Variants of a minibinder against an SsgA family regulator

The target was an SsgA family sporulation and cell division regulator from Actinomycetes, possibly a single domain of it. Its site spanned strands, helices and loops, and offered aromatic, aliphatic and charged side chains to a three-helix, 69-residue minibinder.

Target sequence: MPWELREHAGRHYAVLFHYALPDDAWAVELSEAVPAPATGAENPNAAVTHLPGAAFLVALVPDEDPNLHPTVRVYSPDERVVPYEVMRWFMEQVADQVERCRIAFEQGEPEAAE

Starting binder: MTIFEKQQENKRELKRRIREFERAGIRLTAEDLRLLYRAIAYANDGNPAMRDLYVEKFLASLAETIRRQ

Co-folded model of the target and the binder:
């Protein structure tokens, strides 16, 4: 699954994972989720209710250069309020991504030789 | 398959498809890459409805990229 969904206080939040190839890094994006379009005609039991929205926080987790550090960039207006629970959850997802990248570095990832 | 293994597979597939576009003389934008990654990830998760949605989004974004080049 390329993303995670969490409800908090009646609002839905999404953490999206994708590979930011120009940055040589995994991107972990936090957004307020939007309702999904009706896409379940071929699968009437599909449970996709929301999609990621426009990201207001983006963590970059480098996976090619071990000397680079993870960063978090803010894209929201100055007045956006992020609930503590949502921020904690986001940072847990970022920490998980940092650990996955640490494991890849320890395995002597052959991808760098390609 | 673990999350780590899925991510590595999706990254490899993304890089492979980008090389195909480069051979065709097409330089993808960051938005093109984001949409392509999501289509690949949904395909590998066995979700064809969402794969097809993001393929359509990708093709629309790609058409703009080609028009600007």
């Amino acid at each position: 699954m390329p993303w995670e969904l969490r409800e908090h206080a009646g609002r839905h939040y999404a953490v999206l994972f994708h590979y930011a190839l120009p940055d040589d890094a995994w991107a972990v994006e936090l957004s307020e989720a939007v309702p999904a379009p009706a896409t379940g005609a071929e699968n009437p039991n599909a449970a996709v209710t929301h999609l990621p929205g426009a990201a207001f926080l983006v963590a970059l987790v480098p996976d090619e250069d071990p000397n680079l550090h993870p960063t978090v960039r803010v894209y929201s207006p100055d007045e956006r309020v992020v609930p503590y629970e949502v921020m904690r959850w986001f940072m847990e997802q970022v920490a998980d991504q940092v650990e996955r990248c640490r494991i890849a570095f320890e395995q002597g990832e052959p991808e760098a030789a390609e | 398959m673990t999350i780590f293994e899925k991510q590595q597979e999706n990254k490899r597939e993304l890089k492979r498809r980008i090389r195909e576009f480069e051979r065709a003389g097409i330089r993808l934008t960051a938005e093109d890459l984001r949409l392509l990654y999501r289509a690949i990830a949904y395909a590998n998760d066995g979700n064809p409805a969402m794969r097809d949605l993001y393929v359509e989004k990708f093709l629309a974004s790609l058409a703009e990229t080609i028009r600007r080049q």

All structures and binding outcomes here were computed, and none was measured. Each round applied mutations to the best binder so far, the incumbent, which was replaced only when a variant ranked above it.

Round 1. In a word, the predicted effect of L33E was neutral. On binder helix 2, leucine had rested against target P22, whereas glutamate only grazed L21 and P22. Binder R38 gained a salt bridge to target E29, which may have offset the lost packing. The starting design remained the incumbent.

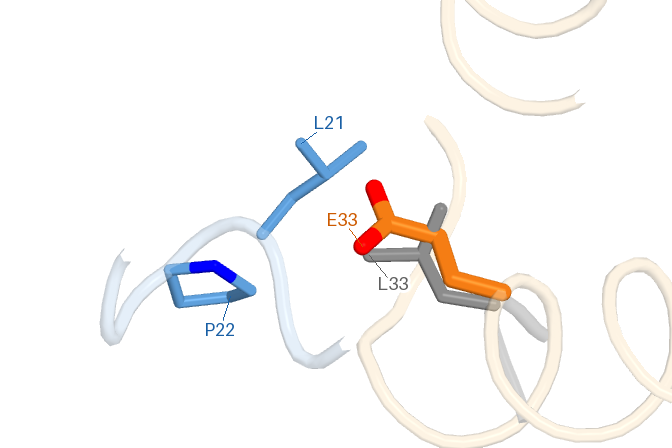
L33E near target L21 and P22, with the old side chain gray, the new one orange and target residues blue. These views use one predicted model apiece and draw its polar contacts as dashes; the text follows the consensus of the predictions, so the two can differ.

Round 2. For the K11Y+L53Y variant, predicted binding strength shrank sharply. K11, on binder helix 1, had hydrogen-bonded to target Y19, lain against Y19 and W26, and formed salt bridges with D63 and E64. Binder L53, on helix 3, had lacked a consistent partner. The variant could not be placed reliably, so the lost charge was a plausible but unproven cause.

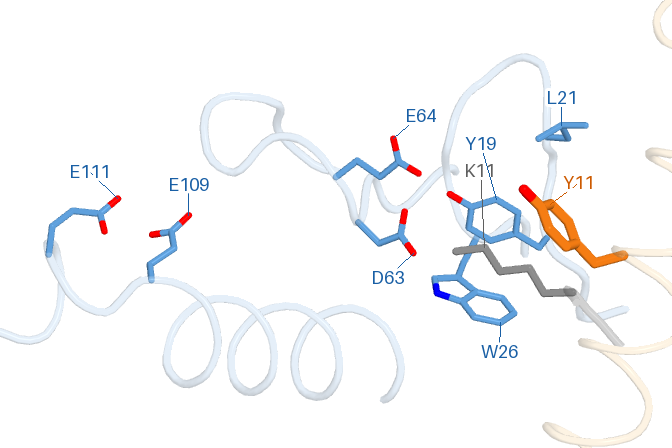
K11Y with target Y19, W26, D63 and E64 among the surrounding residues.

Round 3. With F4L+K11N applied, modelled binding was greatly reduced. Binder F4, on helix 1, had packed against target R100 and A104, but no dependable arrangement emerged for the variant. Asparagine lacks lysine's reach and charge, which may have mattered beside target D63 and E64, although the effects of the mutations could not be separated.

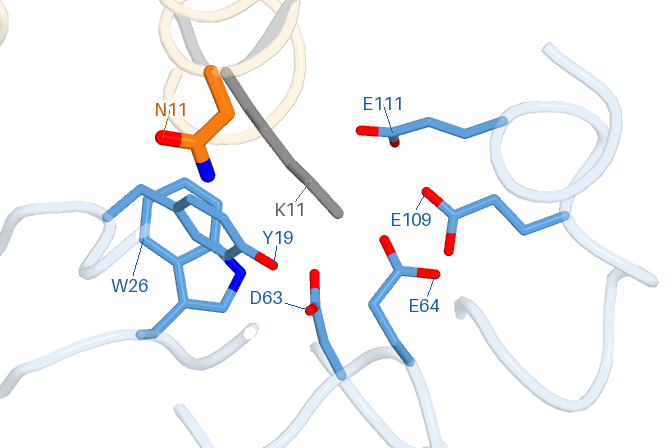
K11N, laid onto the earlier design's pose, near target Y19, W26, D63 and E64.

Round 4. With Y42M, predicted binding went up. On binder helix 2, tyrosine had touched target P2 and hydrogen-bonded to W3, while methionine packed against M1 and P2. Binder F4, L53 and Y54 also gained contacts with target Q107, P37 and W3, respectively. A flexible nonpolar side chain may have let the binder settle more closely. This variant became the incumbent.

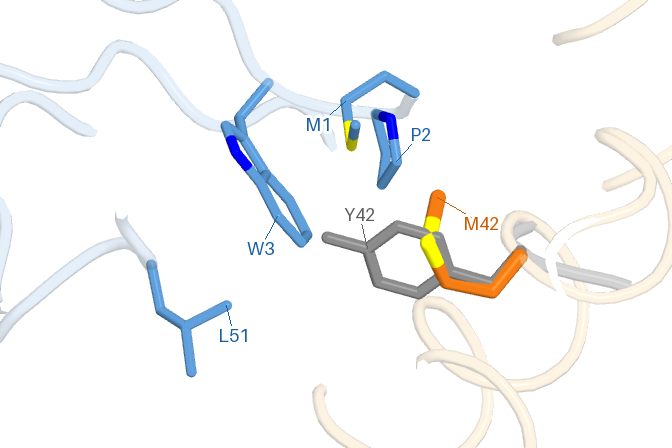
Y42M beside target M1, P2, W3 and L51.

Round 5. In terms of predicted binding, Y37L+M50L made the binder inferior to the incumbent. On helix 2, L37 kept tyrosine's contacts with target H18 and Y19 but no longer reached W26. On helix 3, L50 retained target V48 and added W3 and L51. Binder R38 also left target L16. The lost packing may have outweighed the gains.

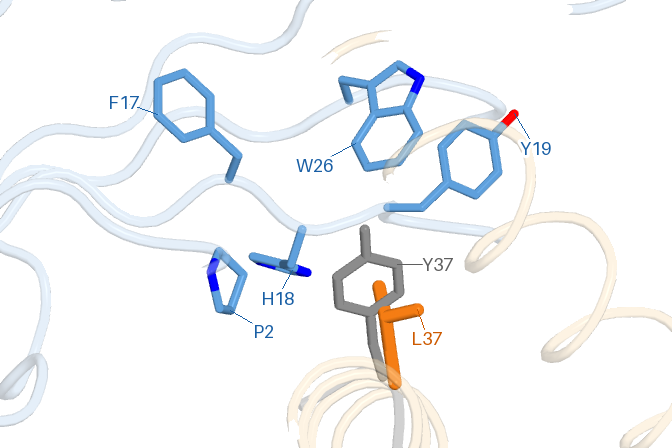
Y37L among target P2, F17, H18, Y19 and W26.

Round 6. The computed verdict on K11R was, in a word, worse. Arginine still lay against target Y19 and W26 and paired with D63, but the salt bridge to E64 disappeared. Positive charge alone therefore seemed insufficient, and lysine's smaller tip probably fitted this acidic pair better.

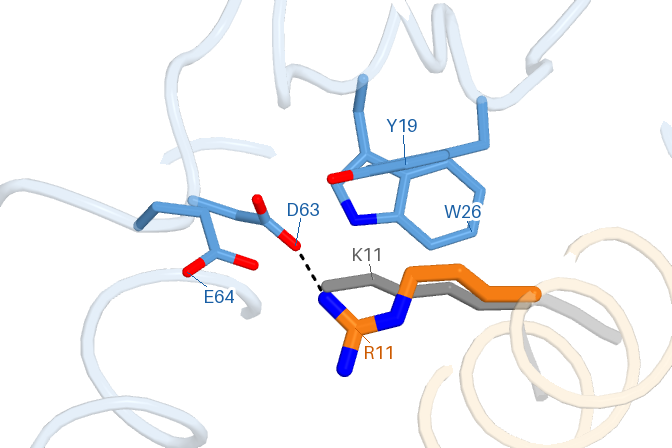
K11R with target Y19, W26, D63 and E64.

Round 7. For Q8R+Y54R, the expected strength of binding fell. Position 8, on binder helix 1, exchanged a glancing contact with target W26 for a salt bridge to E109, while position 54, on helix 3, lost its packing against target W3. The binder shifted, gaining some contacts but losing those of R38 with target L16 and L53 with target P37. The new ion pair apparently did not compensate.

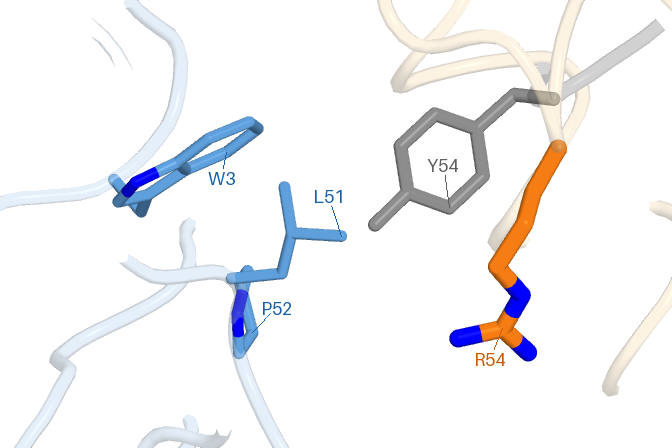
Y54R near target W3, L51 and P52.

Round 8. With M50I+Y54F in place, predicted binding was reduced. Both helix 3 positions kept their partners, target V48 and W3, respectively. Binder F4 lost target Q107, while binder K11 regained its hydrogen bond to target Y19. These small changes did not clearly explain the decline.

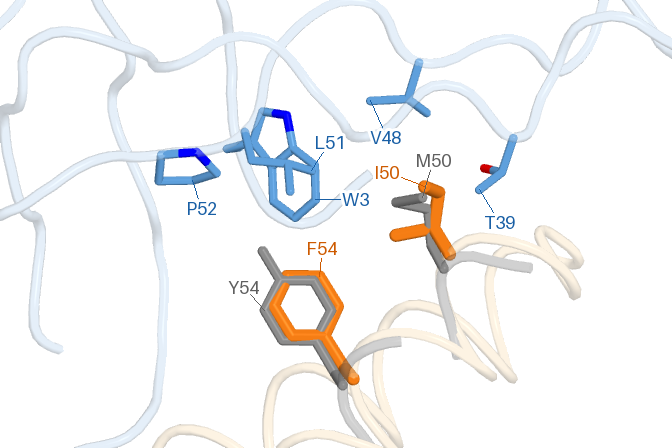
M50I+Y54F with target W3, T39, V48, L51 and P52.

Round 9. Modelled binding went down with Y37H. Histidine kept the packing against target H18 and Y19 and added a hydrogen bond to the Y19 backbone, but it lost W26. Leucine had lost the same contact, suggesting that tyrosine's reach mattered more than an extra polar bond.

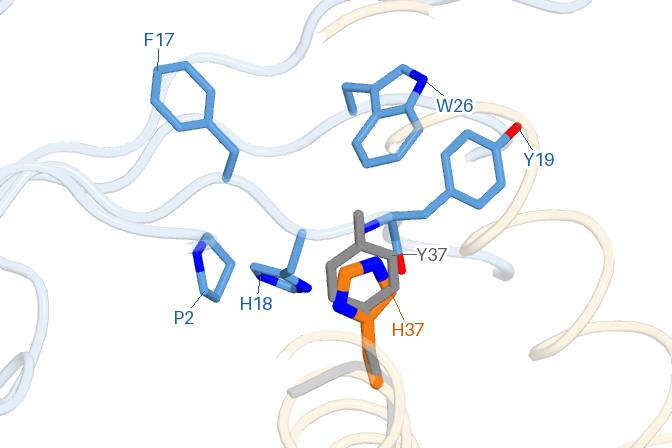
Y37H among target P2, F17, H18, Y19 and W26.

Round 10. K11W+R34M left the binder far inferior to the incumbent in predicted binding. It removed the lysine that paired with target D63 and E64, along with a helix 2 arginine that lay against target H18. No trustworthy bound structure was obtained, so the new contacts and each mutation's share of the loss were unknown.

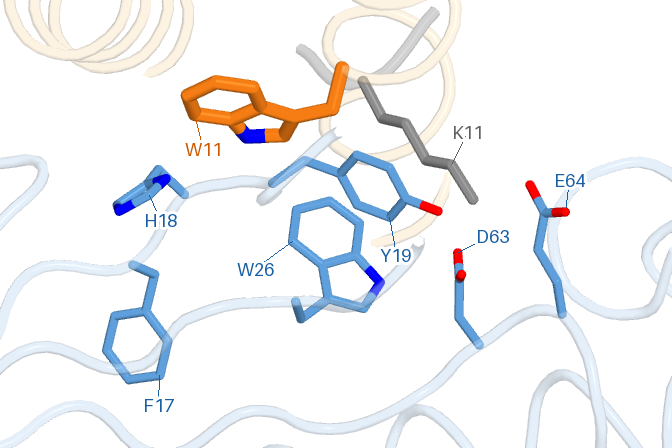
K11W with target F17, H18, Y19, W26, D63 and E64.

Round 11. Put briefly, the prediction for K11F+L14I was much worse. F11 packed against target F17, W26, Q97 and R100, without lysine's salt bridges. Nearby on helix 1, position 14 went from skimming target Y19 to contacting W26. The binder moved, its I3 leaving target R100 and its F4 leaving target A104 and Q107. Lysine may have helped hold this helix in register.

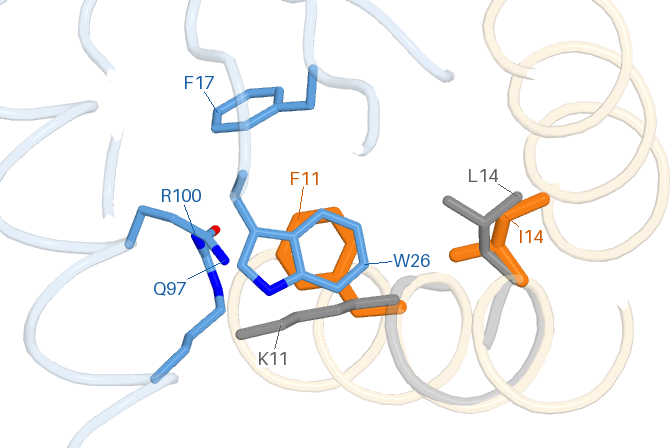
K11F+L14I, with the old binder laid onto the new pose, near target F17, W26, Q97 and R100.

Round 12. For the F4Q variant, predicted binding strength persisted. Glutamine kept the packing against target R100 and A104, though not Q107, and binder K11 regained its hydrogen bond to target Y19. An aromatic ring seemed dispensable here, but the incumbent kept F4.

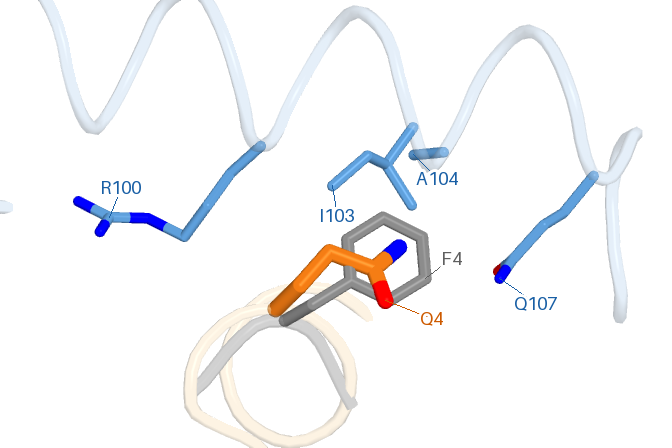
F4Q beside target R100, I103, A104 and Q107.

Round 13. With I18T+R38I applied, computed binding was enhanced. T18, on binder helix 1, still met target L21, and I38, on helix 2, still met target L16. Binder L33 gained a contact with target L21. Isoleucine may have suited its nonpolar partner better than arginine had, but neither mutation was tested alone. Both joined Y42M in the new incumbent.

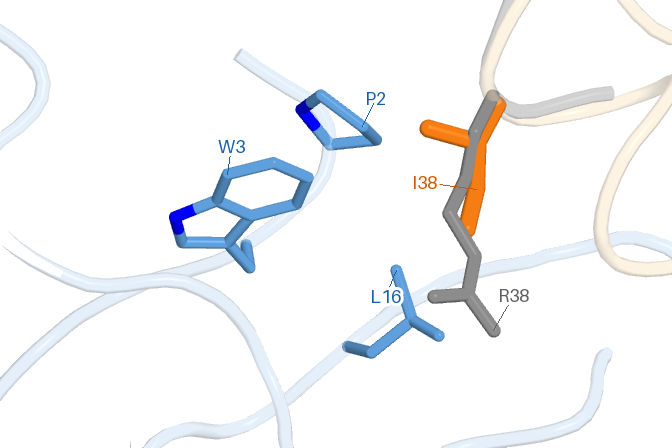
R38I near target P2, W3 and L16.

Round 14. With T18V, predicted binding stayed put. Valine, similar in shape to threonine, touched target L21 just as threonine had, suggesting that the hydroxyl contributed little. The binder retained T18.

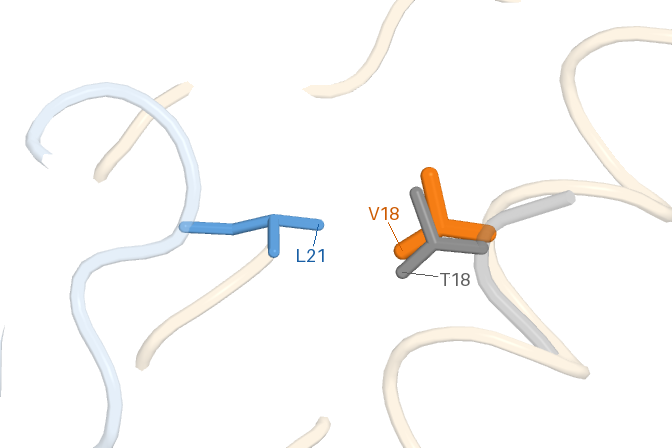
T18V beside target L21.

Round 15. In modelled binding, M50L put the binder on par with the incumbent. Leucine kept target V48 and added W3, without evident benefit, and was not adopted. This result pointed to Y37L as the likelier cause of the decline in round 5, although the background sequence had since changed.

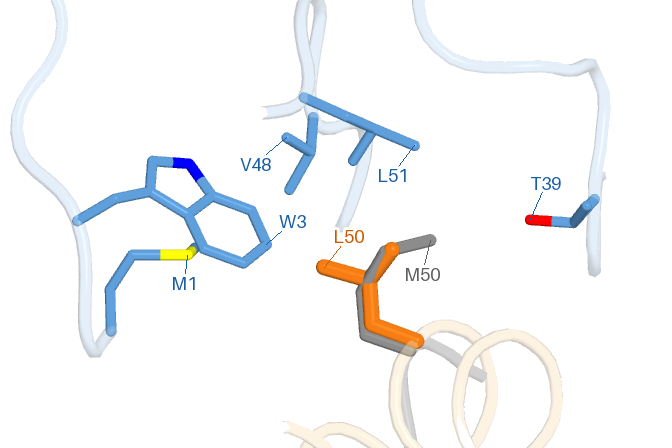
M50L with target M1, W3, T39, V48 and L51.

Round 16. One word summed up the prediction for D45E: neutral. On binder helix 2, glutamate preserved aspartate's hydrogen bond to the backbone of target M1 and added packing against that residue. Either side chain length seemed adequate, and D45 stayed.

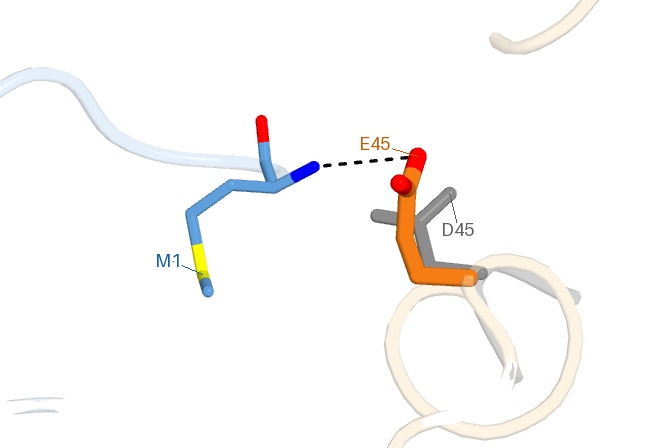
D45E beside target M1.

Round 17. For M42W, the expected strength of binding held steady. Tryptophan covered target M1, P2 and W3, as methionine did in the incumbent, and also reached V48. The site appeared to accommodate the extra bulk without rewarding it, so the binder kept M42.

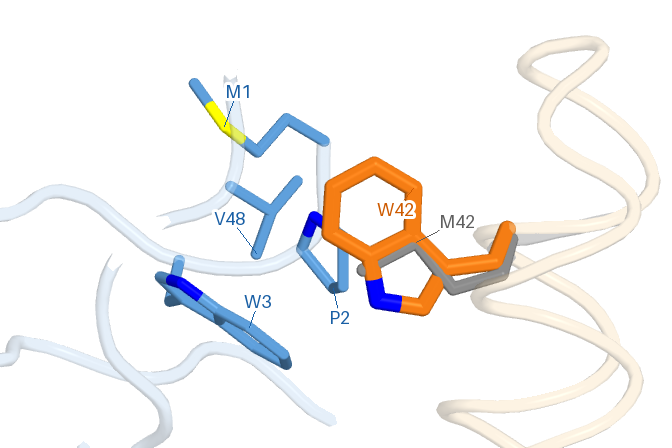
M42W among target M1, P2, W3 and V48.

Round 18. With K15R applied, predicted binding was maintained. On binder helix 1, arginine reproduced lysine's packing against target L21 and its salt bridge to E64. Unlike the same exchange at position 11, it cost no ion pair, which may explain the tolerance. The incumbent was unchanged.

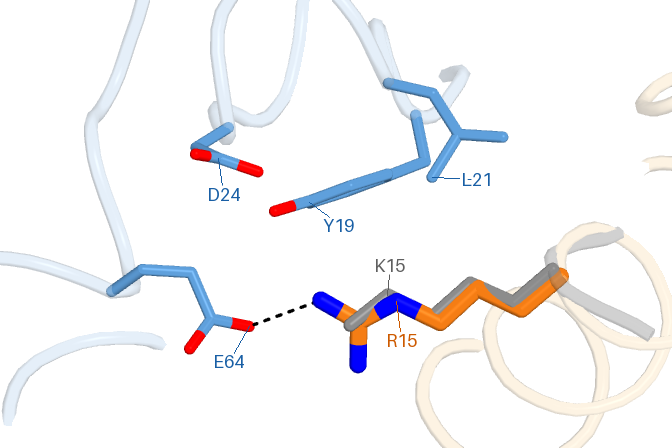
K15R near target Y19, L21, D24 and E64.

The best design overall was the round 13 variant, carrying I18T+R38I+Y42M. Its predicted binding ranked far above that of the start, and its interface was modelled with confidence.

Final binder: MTIFEKQQENKRELKRRTREFERAGIRLTAEDLRLLYIAIAMANDGNPAMRDLYVEKFLASLAETIRRQ

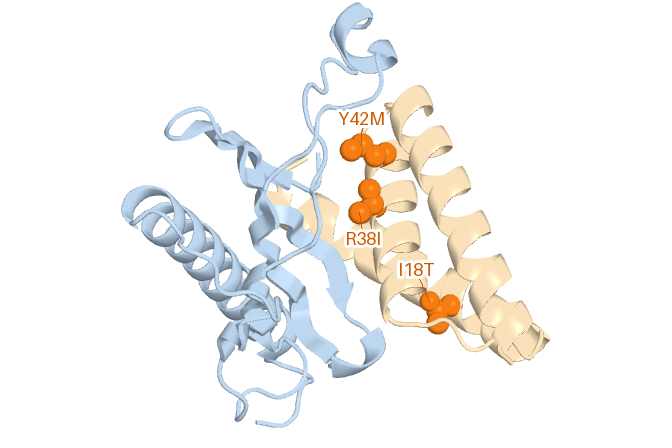
The whole final complex, with the target pale blue, the binder pale orange and side chains that differ from the start as orange spheres.

On binder helix 1, the predictions favored lysine at position 11, where its aliphatic stem lay against target Y19 and W26 and its charge met D63 and E64. Every variant replacing it fared worse, although only arginine was tested alone. Position 15 accepted lysine or arginine beside target E64, position 18 threonine or valine against target L21, and position 4 phenylalanine or glutamine against target R100 and A104. Binder Q7 hydrogen-bonded to target Q97 and R100 but was never varied.

On helices 2 and 3, the predictions favored tyrosine at 37, spanning target H18, Y19 and W26, and methionine or tryptophan at 42, over the target's N-terminus. The best-ranked designs also had isoleucine at 38 against target L16, an acidic residue at 45 for the backbone of target M1, methionine or leucine at 50 against target V48, and tyrosine at 54 against target W3. The changes to avoid, on these predictions, were replacing binder K11, shortening Y37 and, less certainly, altering Y54, which was only mutated in combination. Extra contacts alone did not reliably improve predicted binding.